The target was the FAD-binding FR-type domain of flavohemoprotein from Candida albicans. The site lay mostly on proline-rich loops, bordered by a short helix and parts of several strands, and the binder was a nanobody (VHH) of 116 residues.

Target sequence: RWFKDFKVTRIVQECKDVKSVYFTPVDKDLLPLPKPERGQYLCFRWKLPGEEFEISREYSVSEFPKENEYRISVRHVPGGKISGYIHNNLKVGDILKVAPPAGNFVYD

Starting nanobody: QLQLVESGGGLVQAGGSLRLSCTASGSADWMGWFRQGPGKEREFVAYIGWSDDSTYYADSVKGRFTISRDNAKNTLYLQMNSLKSEDTAVYYCAAIPEGGPFWDVWGKGTRVTVSS

The two are predicted to dock like this:
């Protein structure tokens, strides 16, 4: 299993259609988190109410000065299931399922 | 699979110095040192970025320990100076593989004992 549990620590409304979500690993053995490299993104798996299957989305991780948290910034897309859930339902204390970038390639 | 092998642990007098080495079998985005003292949880010591040599230290070792790496040898070092009895621990090399950002690869550890 390569998804790790992260707890949402903060949600900040940046502007009318963008929220930033801060999250820290539940497993303290993942700390400290390294400073994200430019272009670093992570894969998130969401189990939404009423959906039969989990939905995966990738979000870029922005640099954040604290070693214990990462941040993503999510634009609310009209009709978007994931962005709508993040903007309307996600709360501090909720658990995110987070993995390294999907499709990390394997050289043959 | 990426493998890490630590070496350089041993018995040393308080105030002394010791250098730990960790040889990696392949590339990693970040490498670092953690330690676990008797009856304590494992704690972060220091880490270094593979490409830009950015270094980060726990407050308890800052100014006394220096992390470095030799990319040609895939080897990580920890120079430990001014050792104290509180530094007694098993020291683990750890790595964040390419694709990061999780500490997913760990060595078996090397023991450091600081005697007074």
């Amino acid at each position: 299993r390569w998804f790790k549990d992260f707890k949402v620590t903060r949600i900040v409304q940046e502007c009318k259609d963008v929220k930033s979500v801060y999250f820290t690993p539940v497993d303290k053995d993942l700390l400290p988190l390294p400073k994200p490299e430019r272009g670093q993104y992570l894969c998130f798996r969401w189990k939404l109410p009423g959906e039969e299957f989990e939905i995966s989305r990738e979000y870029s991780v922005s640099e954040f000065p604290k070693e214990n948290e990462y941040r993503i910034s999510v634009r609310h897309v009209p009709g978007g299931k994931i962005s709508g859930y993040i903007h309307n339902n996600l709360k501090v204390g909720d658990i995110l399922k987070v993995a390294p970038p999907a499709g990390n390639f394997v050289y043959d | 699979q990426l493998q890490l092998v630590e070496s350089g642990g041993g018995l040393v007098q308080a105030g002394g110095s010791l250098r730990l080495s960790c040889t990696a079998s392949g590339s990693a985005d970040w490498m670092g040192w953690f330690r676990q003292g008797p009856g304590k949880e494992r704690e972060f010591v220091a880490y270094i970025g593979w490409s830009d040599d950015s270094t980060y230290y726990a407050d308890s070792v800052k100014g006394r320990f220096t992390i470095s790496r030799d990319n040609a040898k895939n080897t990580l070092y920890l120079q430990m100076n001014s050792l104290k009895s509180e530094d007694t621990a098993v020291y683990y090399c750890a790595a964040i593989p390419e694709g990061g950002p999780f500490w997913d690869v760990w060595g078996k550890g090397t023991r450091v004992t600081v005697s007074s």

All structures, and all effects on binding, were computed rather than measured. Residues are numbered sequentially along each chain, not by an antibody scheme.

In the starting model, the nanobody's Trp30, Phe34, Phe44, Tyr47 and Ile96 gathered around the target loop from Pro32 to Lys35. Pro101, Phe102 and Trp103, in the third binding loop (CDR3), met mostly nonpolar surface. Binder Arg42 and Asp104 formed salt bridges with target Asp29 and Lys4, respectively. Each step mutated the best design so far and was compared with it.

Step 1 combined Phe102Val and Trp103Ser. Phe102 had rested against target Lys4, Phe6, Leu30, Val98, Ala99 and Pro100, while Trp103 had touched Leu30 and hydrogen-bonded to the Pro32 backbone. The variant ranked far worse and had no reliable bound structure. Shrinking two neighbouring aromatics probably removed too much buried surface.

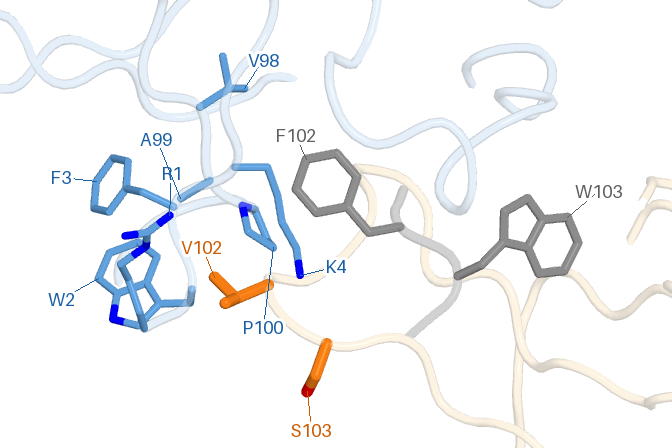
Phe102Val and Trp103Ser overlaid on the earlier pose near target Lys4, Val98 and Pro100, with old side chains gray, new ones orange and target residues blue. Each close-up shows one of several predicted models, with close polar atoms joined by dashes; some don't hold up in repeat predictions, and the text doesn't count them.

Step 2 tried Phe102Gly and Trp103Phe, at the same two residues beside target Leu30. The predicted effect was strongly negative, and the nanobody's placement became uncertain. Glycine has no side chain to bury, and phenylalanine lacks tryptophan's hydrogen-bonding NH, so either could have been responsible.

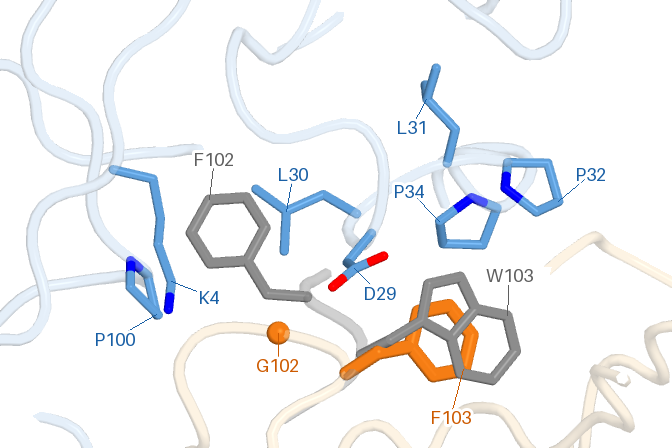
Phe102Gly and Trp103Phe overlaid on the earlier pose, with target Leu30, Pro32 and Pro100.

Step 3 paired Tyr47Asn with Gly99Ile. Tyr47 had lain against target Pro32 and Pro34, and Gly99 had only grazed target Gln40, Pro100, Pro101 and Asn104. This design was far inferior by the score, with no dependable geometry. Aromatic rings stack well on prolines, which asparagine cannot imitate, and isoleucine may have crowded the loop.

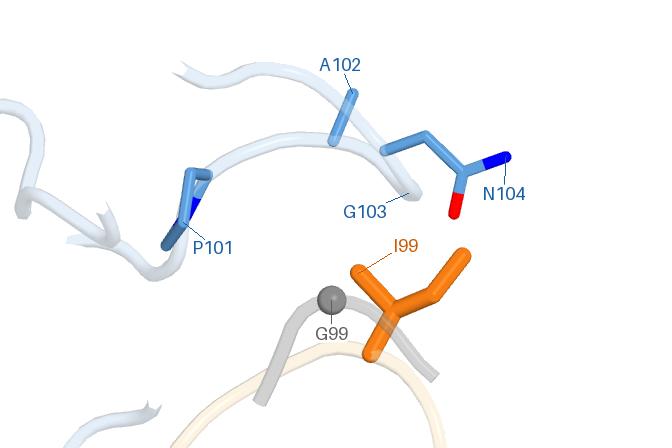
Gly99Ile beside target Pro101, Ala102, Gly103 and Asn104.

Step 4 made one mutation, Gly100Ser, at a residue that just brushed target Pro100 and Pro101. The modelled interaction got much weaker, and no clear binding mode emerged. Such light contacts do not explain the loss; the loop may have needed glycine's small size or backbone freedom.

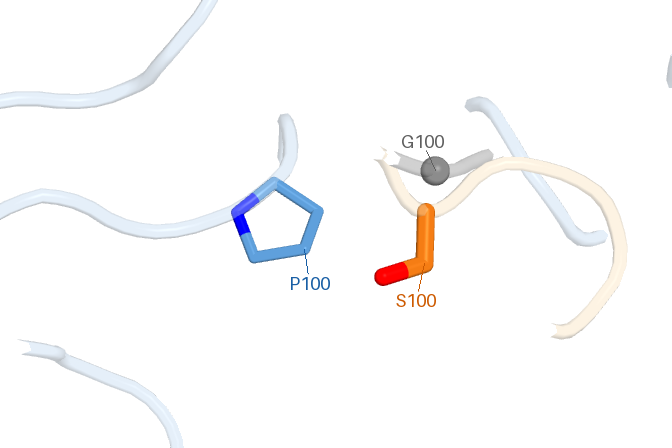
Gly100Ser next to target Pro100.

Step 5 introduced Phe102Gln alone, replacing the ring that sat among target Phe6, Leu30, Val98 and Pro100. It ranked far worse, and the complex could not be modelled with confidence. This isolated position 102 and suggested that a polar amide was a poor substitute for a ring in that hydrophobic patch.

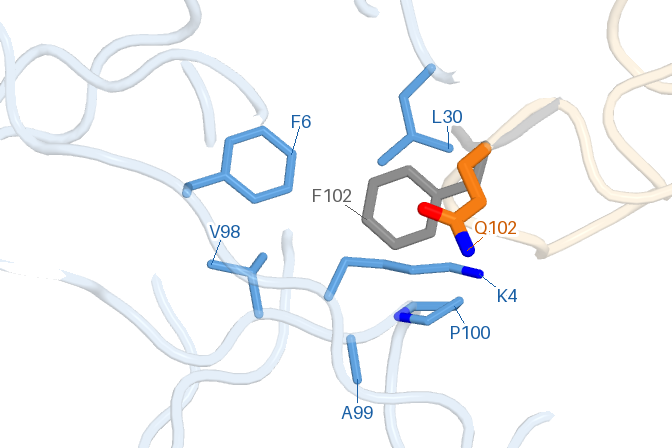
Phe102Gln overlaid on the earlier pose among target Phe6, Leu30, Val98 and Pro100.

Step 6 was Trp103Tyr, at the residue that touched target Leu30 and bonded to the Pro32 backbone. The predicted effect was large and negative, leaving no trustworthy pose. Tyrosine is also an aromatic hydrogen-bond donor, so the exact shape of tryptophan and the position of its NH probably mattered.

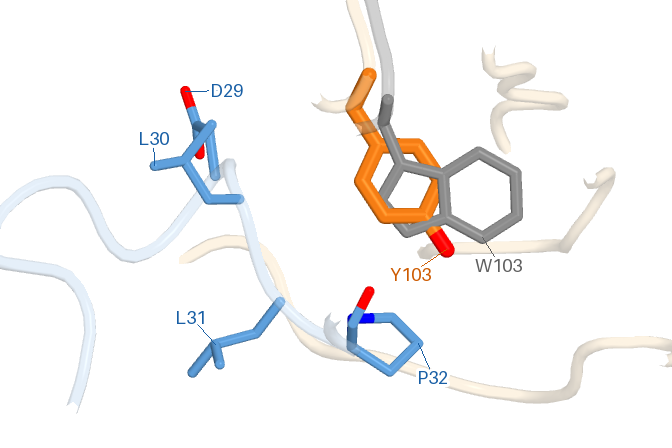
Trp103Tyr with target Asp29, Leu30, Leu31 and Pro32.

Step 7 joined Gly99Asp to Trp103Phe. The glycine had skimmed target Pro100 and Pro101, and the tryptophan had supplied the bond to Pro32. By the score the pair was far inferior, and its contacts could not be assigned reliably. Losing the indole fitted the previous result, though the new charge may also have hurt.

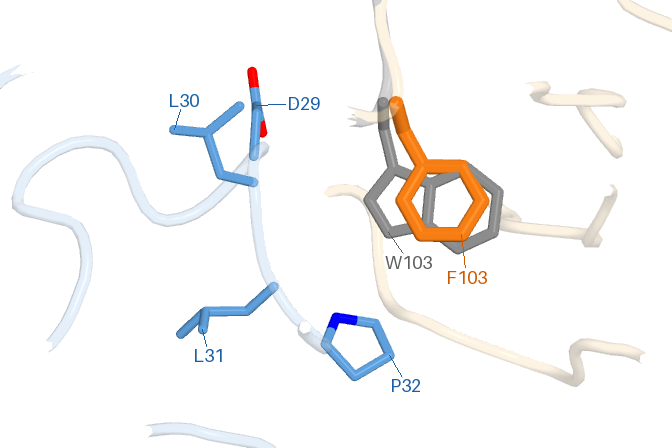
Trp103Phe overlaid on the earlier pose beside target Leu30 and Pro32.

Step 8 made Asp52Ser in the second binding loop (CDR2), where the aspartate had no persistent contact with the target. The modelled interaction got much stronger, and this became the best design so far.

Ser52 made no lasting contact either, but the pose shifted. Binder Tyr47 gained a hydrogen bond to the target's Lys35 backbone, and the backbones of binder Trp50 and Ser51 bonded to target Glu37. The salt bridge from Arg42 to target Asp29 disappeared, and binder Pro101 left target Pro34 and Leu42. Removing a negative charge plausibly let CDR2 approach the negatively charged Glu37, since repulsion acts even between residues that do not touch.

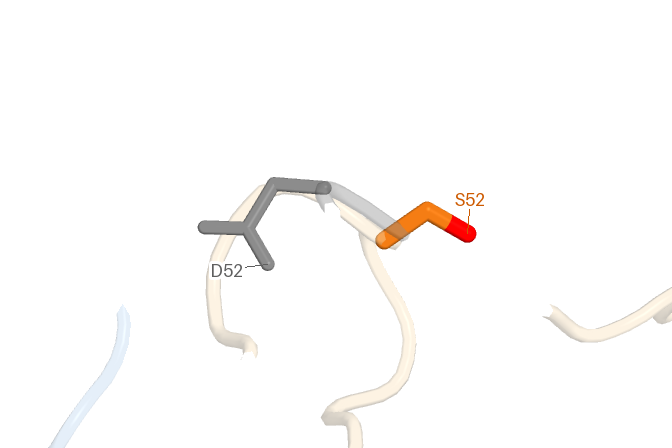
Asp52Ser, with no target residue near enough to be drawn.

Step 9 added Pro101Ile and Phe102Ile to the Ser52 design. In the shifted pose, binder Pro101 had leaned on target Trp2, and Phe102 had nestled among target Phe6, Leu30, Leu33, Pro34, Tyr70, Ala99 and Pro100. The result ranked far worse and lacked a well-defined pose. Branched isoleucine may have filled the pocket less well than a flat ring, although the loss of proline could have contributed.

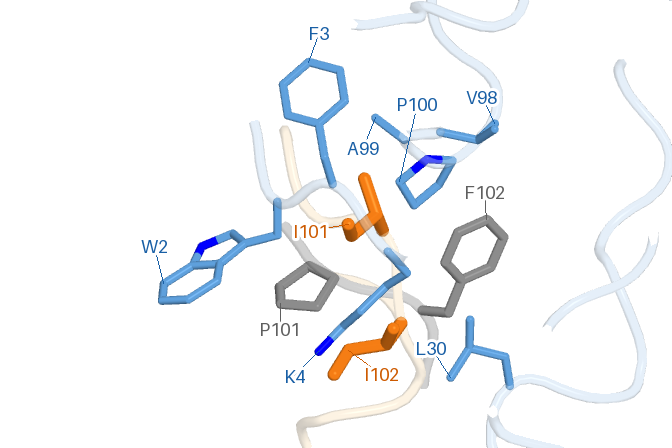
Pro101Ile and Phe102Ile overlaid on the earlier pose near target Trp2, Leu30 and Pro100.

Step 10 tested Tyr47His with Phe102Tyr. Tyr47 had covered target Pro32, Leu33 and Pro34 and bonded to the Leu33 and Lys35 backbones, while Phe102 had filled its pocket. The predicted effect was sharply negative, with no credible docking. Both swaps kept a ring, but histidine has a shorter reach, and the added hydroxyl at 102 may have lacked room or a partner.

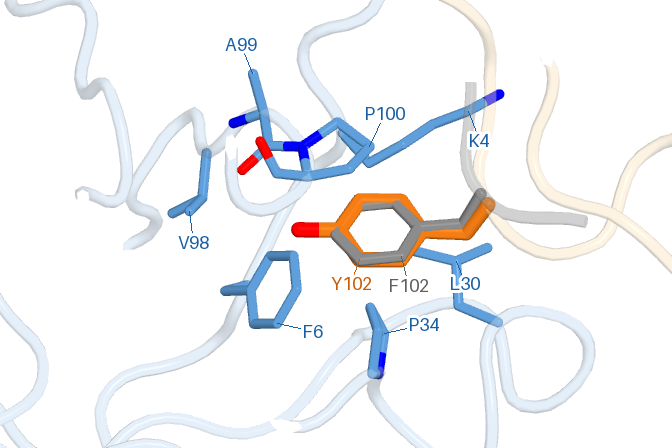
Phe102Tyr among target Phe6, Leu30, Pro34 and Pro100.

Step 11 combined Gly100Pro and Pro101Ala. The glycine had lightly touched target Trp2 and Pro100, and the proline had rested on Trp2. The variant was far inferior by the score. Its new proline took over the Trp2 contact, and Ala101 only grazed target Pro100. Binder Tyr56 reached target Lys35, but Phe102 lost target Tyr70. Moving the rigid proline probably reshaped the loop that positioned Phe102.

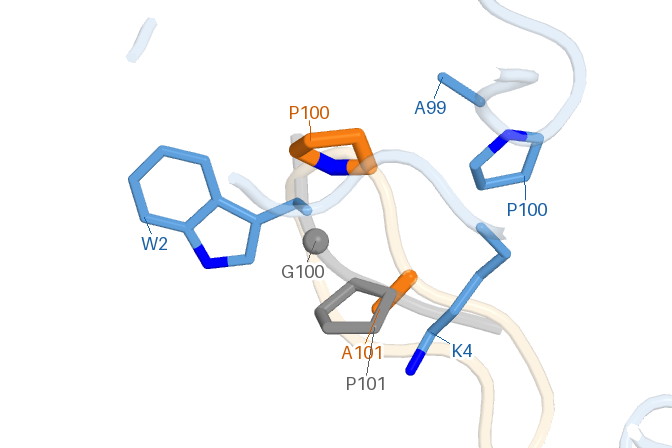
Gly100Pro and Pro101Ala with target Trp2, Lys4 and Pro100.

Step 12 made Tyr47Arg and Phe102Asp, replacing the ring along target Pro32 to Pro34 and the ring beside Phe6 and Leu30. The modelled interaction weakened greatly, and the bound arrangement was unresolved. Burying charged groups against nonpolar surfaces is costly, which could account for trouble at either position.

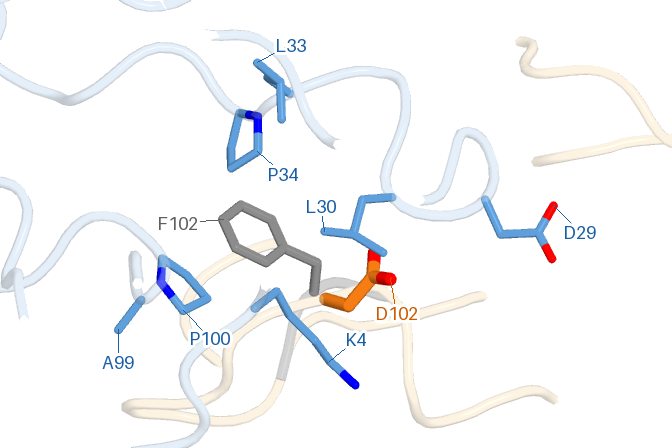
Phe102Asp overlaid on the earlier pose near target Leu30, Leu33, Pro34 and Pro100.

Step 13 paired Glu98Pro with Pro101Asn. Glu98 had no regular partner on the target, and Pro101 had lain against target Trp2. This design ranked better, and both mutations were carried forward with Ser52. Asn101 hydrogen-bonded to the Trp2 backbone and contacted target Trp2, Lys4 and Pro100, whereas Pro98 made no stable contact. The new bond offered a likely explanation, but Pro98 might also have helped by stiffening the loop or removing a charge.

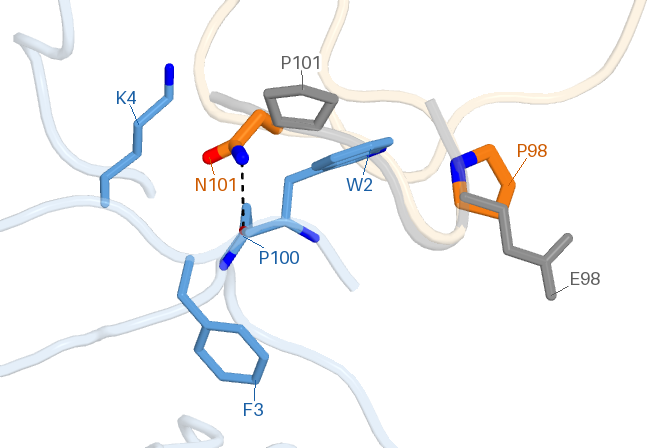
Glu98Pro and Pro101Asn with target Trp2, Phe3, Lys4 and Pro100.

Step 14 tried Ile96Arg and Trp103Phe. Ile96 had touched target Pro34 and Pro100, and Trp103 had both contacted Pro32 and bonded to its backbone. The predicted effect was heavily negative, and no convincing complex was obtained. Arginine put a charge where two prolines had met a nonpolar side chain, and phenylalanine again removed the donor; either might have sufficed.

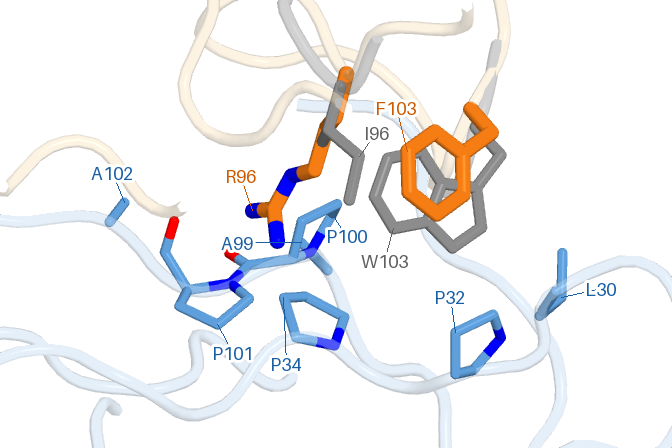
Ile96Arg and Trp103Phe overlaid on the earlier pose near target Pro32, Pro34 and Pro100.

Step 15 combined Gly49Lys, at a residue just grazing target Glu37, with Ile96Leu, at the contact with target Pro34 and Pro100. It ranked far worse. Lys49 lay against Glu37, but Leu96 scarcely reached the prolines. Binder Tyr47 lost target Pro34, and the Trp50 and Ser51 backbones released Glu37. New contacts from binder Arg42, Ser52 and Phe102 to target Asp29, Glu37 and Pro101, respectively, did not compensate. Looser packing around Pro34, or crowding by the lysine, may have outweighed any charge attraction.

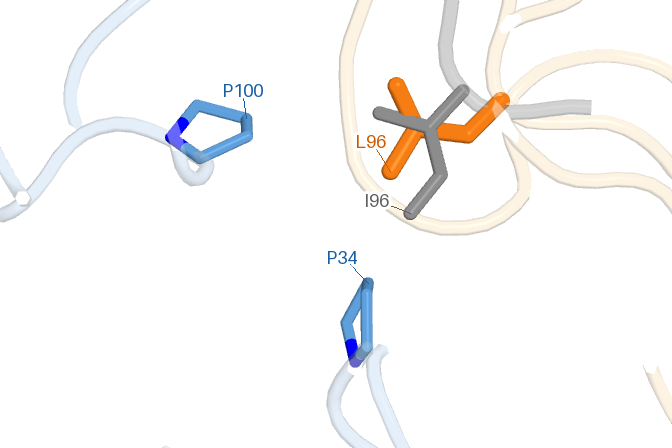
Ile96Leu beside target Pro34 and Pro100.

Step 16 introduced Asp53Gly and Ser54Gly. Asp53 had no consistent target contact, while Ser54 had hydrogen-bonded to target Glu37. The pair was superior by the score and joined the best design so far. Neither glycine held a contact, but Ser52 now bonded to Glu37, and the backbone bonds from Trp50 and Ser51 were lost. That exchange does not clearly explain the gain. Removing another acid near Glu37, or letting the loop turn more easily, may have helped.

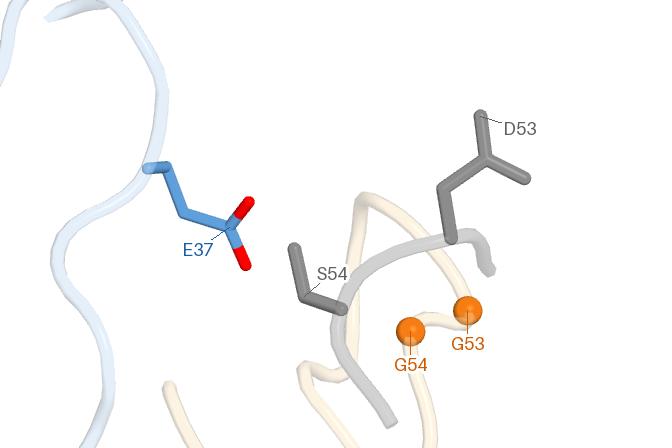
Asp53Gly and Ser54Gly with target Glu37.

Step 17 made Tyr47Pro and Ile96Asp. Tyr47 had contacted target Pro32 and Pro34 and bonded to the Leu33 and Lys35 backbones, and Ile96 had bridged Pro34 and Pro100. The modelled interaction got far weaker, with no reliable placement. Proline removed the ring and hydroxyl and may have distorted its strand, while aspartate was probably ill suited to the nonpolar surface.

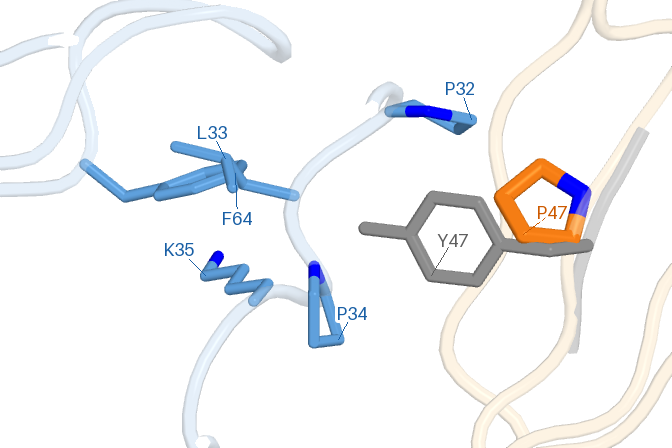
Tyr47Pro overlaid on the earlier pose beside target Pro32, Leu33, Pro34 and Lys35.

Step 18 tested Ser51Ile with Phe102Leu. Ser51 had touched target Phe105, and Phe102 had occupied its hydrophobic pocket. By the score, this variant was far inferior. Ile51 still met Phe105, and Leu102 kept target Leu30, Pro34 and Pro100 but no longer reached Phe6, Leu33, Tyr70 or Ala99. Binder Asn101 also lost its bond to Trp2 and its contact with Pro100. An underfilled pocket seemed the likelier cause, though the mutations were not tested separately.

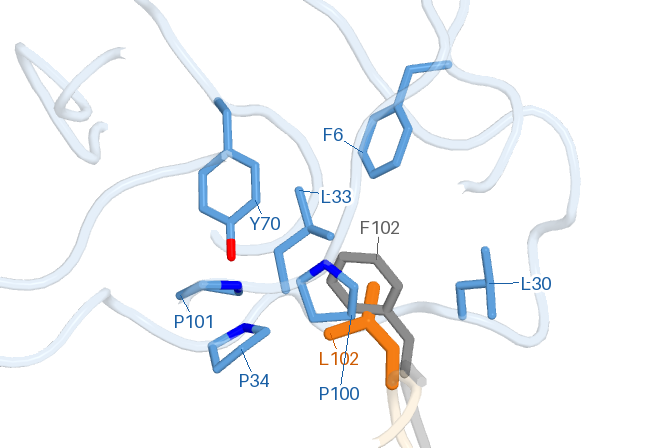
Phe102Leu among target Phe6, Leu30, Leu33, Pro34, Tyr70 and Pro100.

The best design overall came from step 16 and carried Asp52Ser, Asp53Gly, Ser54Gly, Glu98Pro and Pro101Asn. It ranked far better than the start, and its interface was predicted with confidence.

Final nanobody: QLQLVESGGGLVQAGGSLRLSCTASGSADWMGWFRQGPGKEREFVAYIGWSSGGTYYADSVKGRFTISRDNAKNTLYLQMNSLKSEDTAVYYCAAIPPGGNFWDVWGKGTRVTVSS

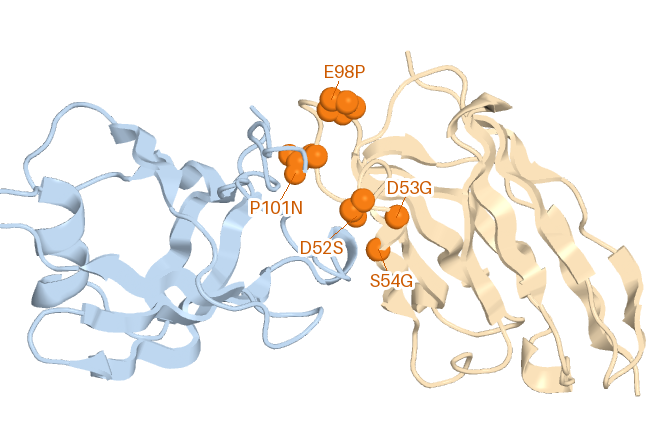
The whole final complex, with the target pale blue, the binder pale orange and side chains that differ from the start as orange spheres.

Against this target, the predictions favored a binder anchored by aromatic residues. Phe102 filled the pocket lined by target Phe6, Leu30, Leu33 and Tyr70, Trp103 bonded to the Pro32 backbone, and Tyr47 lay on Pro32 and Pro34 while bonding to the nearby backbone. Nonpolar Ile96 spanned target Pro34 and Pro100. Single mutations supported keeping the binder's Gly100, Phe102 and Trp103, whereas the case for Tyr47, Gly49, Ile96 and Gly99 rested on paired changes.

Around that core, the predictions favored small, uncharged residues at binder positions 52 to 54, near target Glu37, and an asparagine at 101 that could bond to the target's Trp2 backbone, accompanied by Pro98. They argued against an acid at 52, against charged or polar replacements on the proline-rich surface, and against even conservative-looking swaps of the aromatic anchors.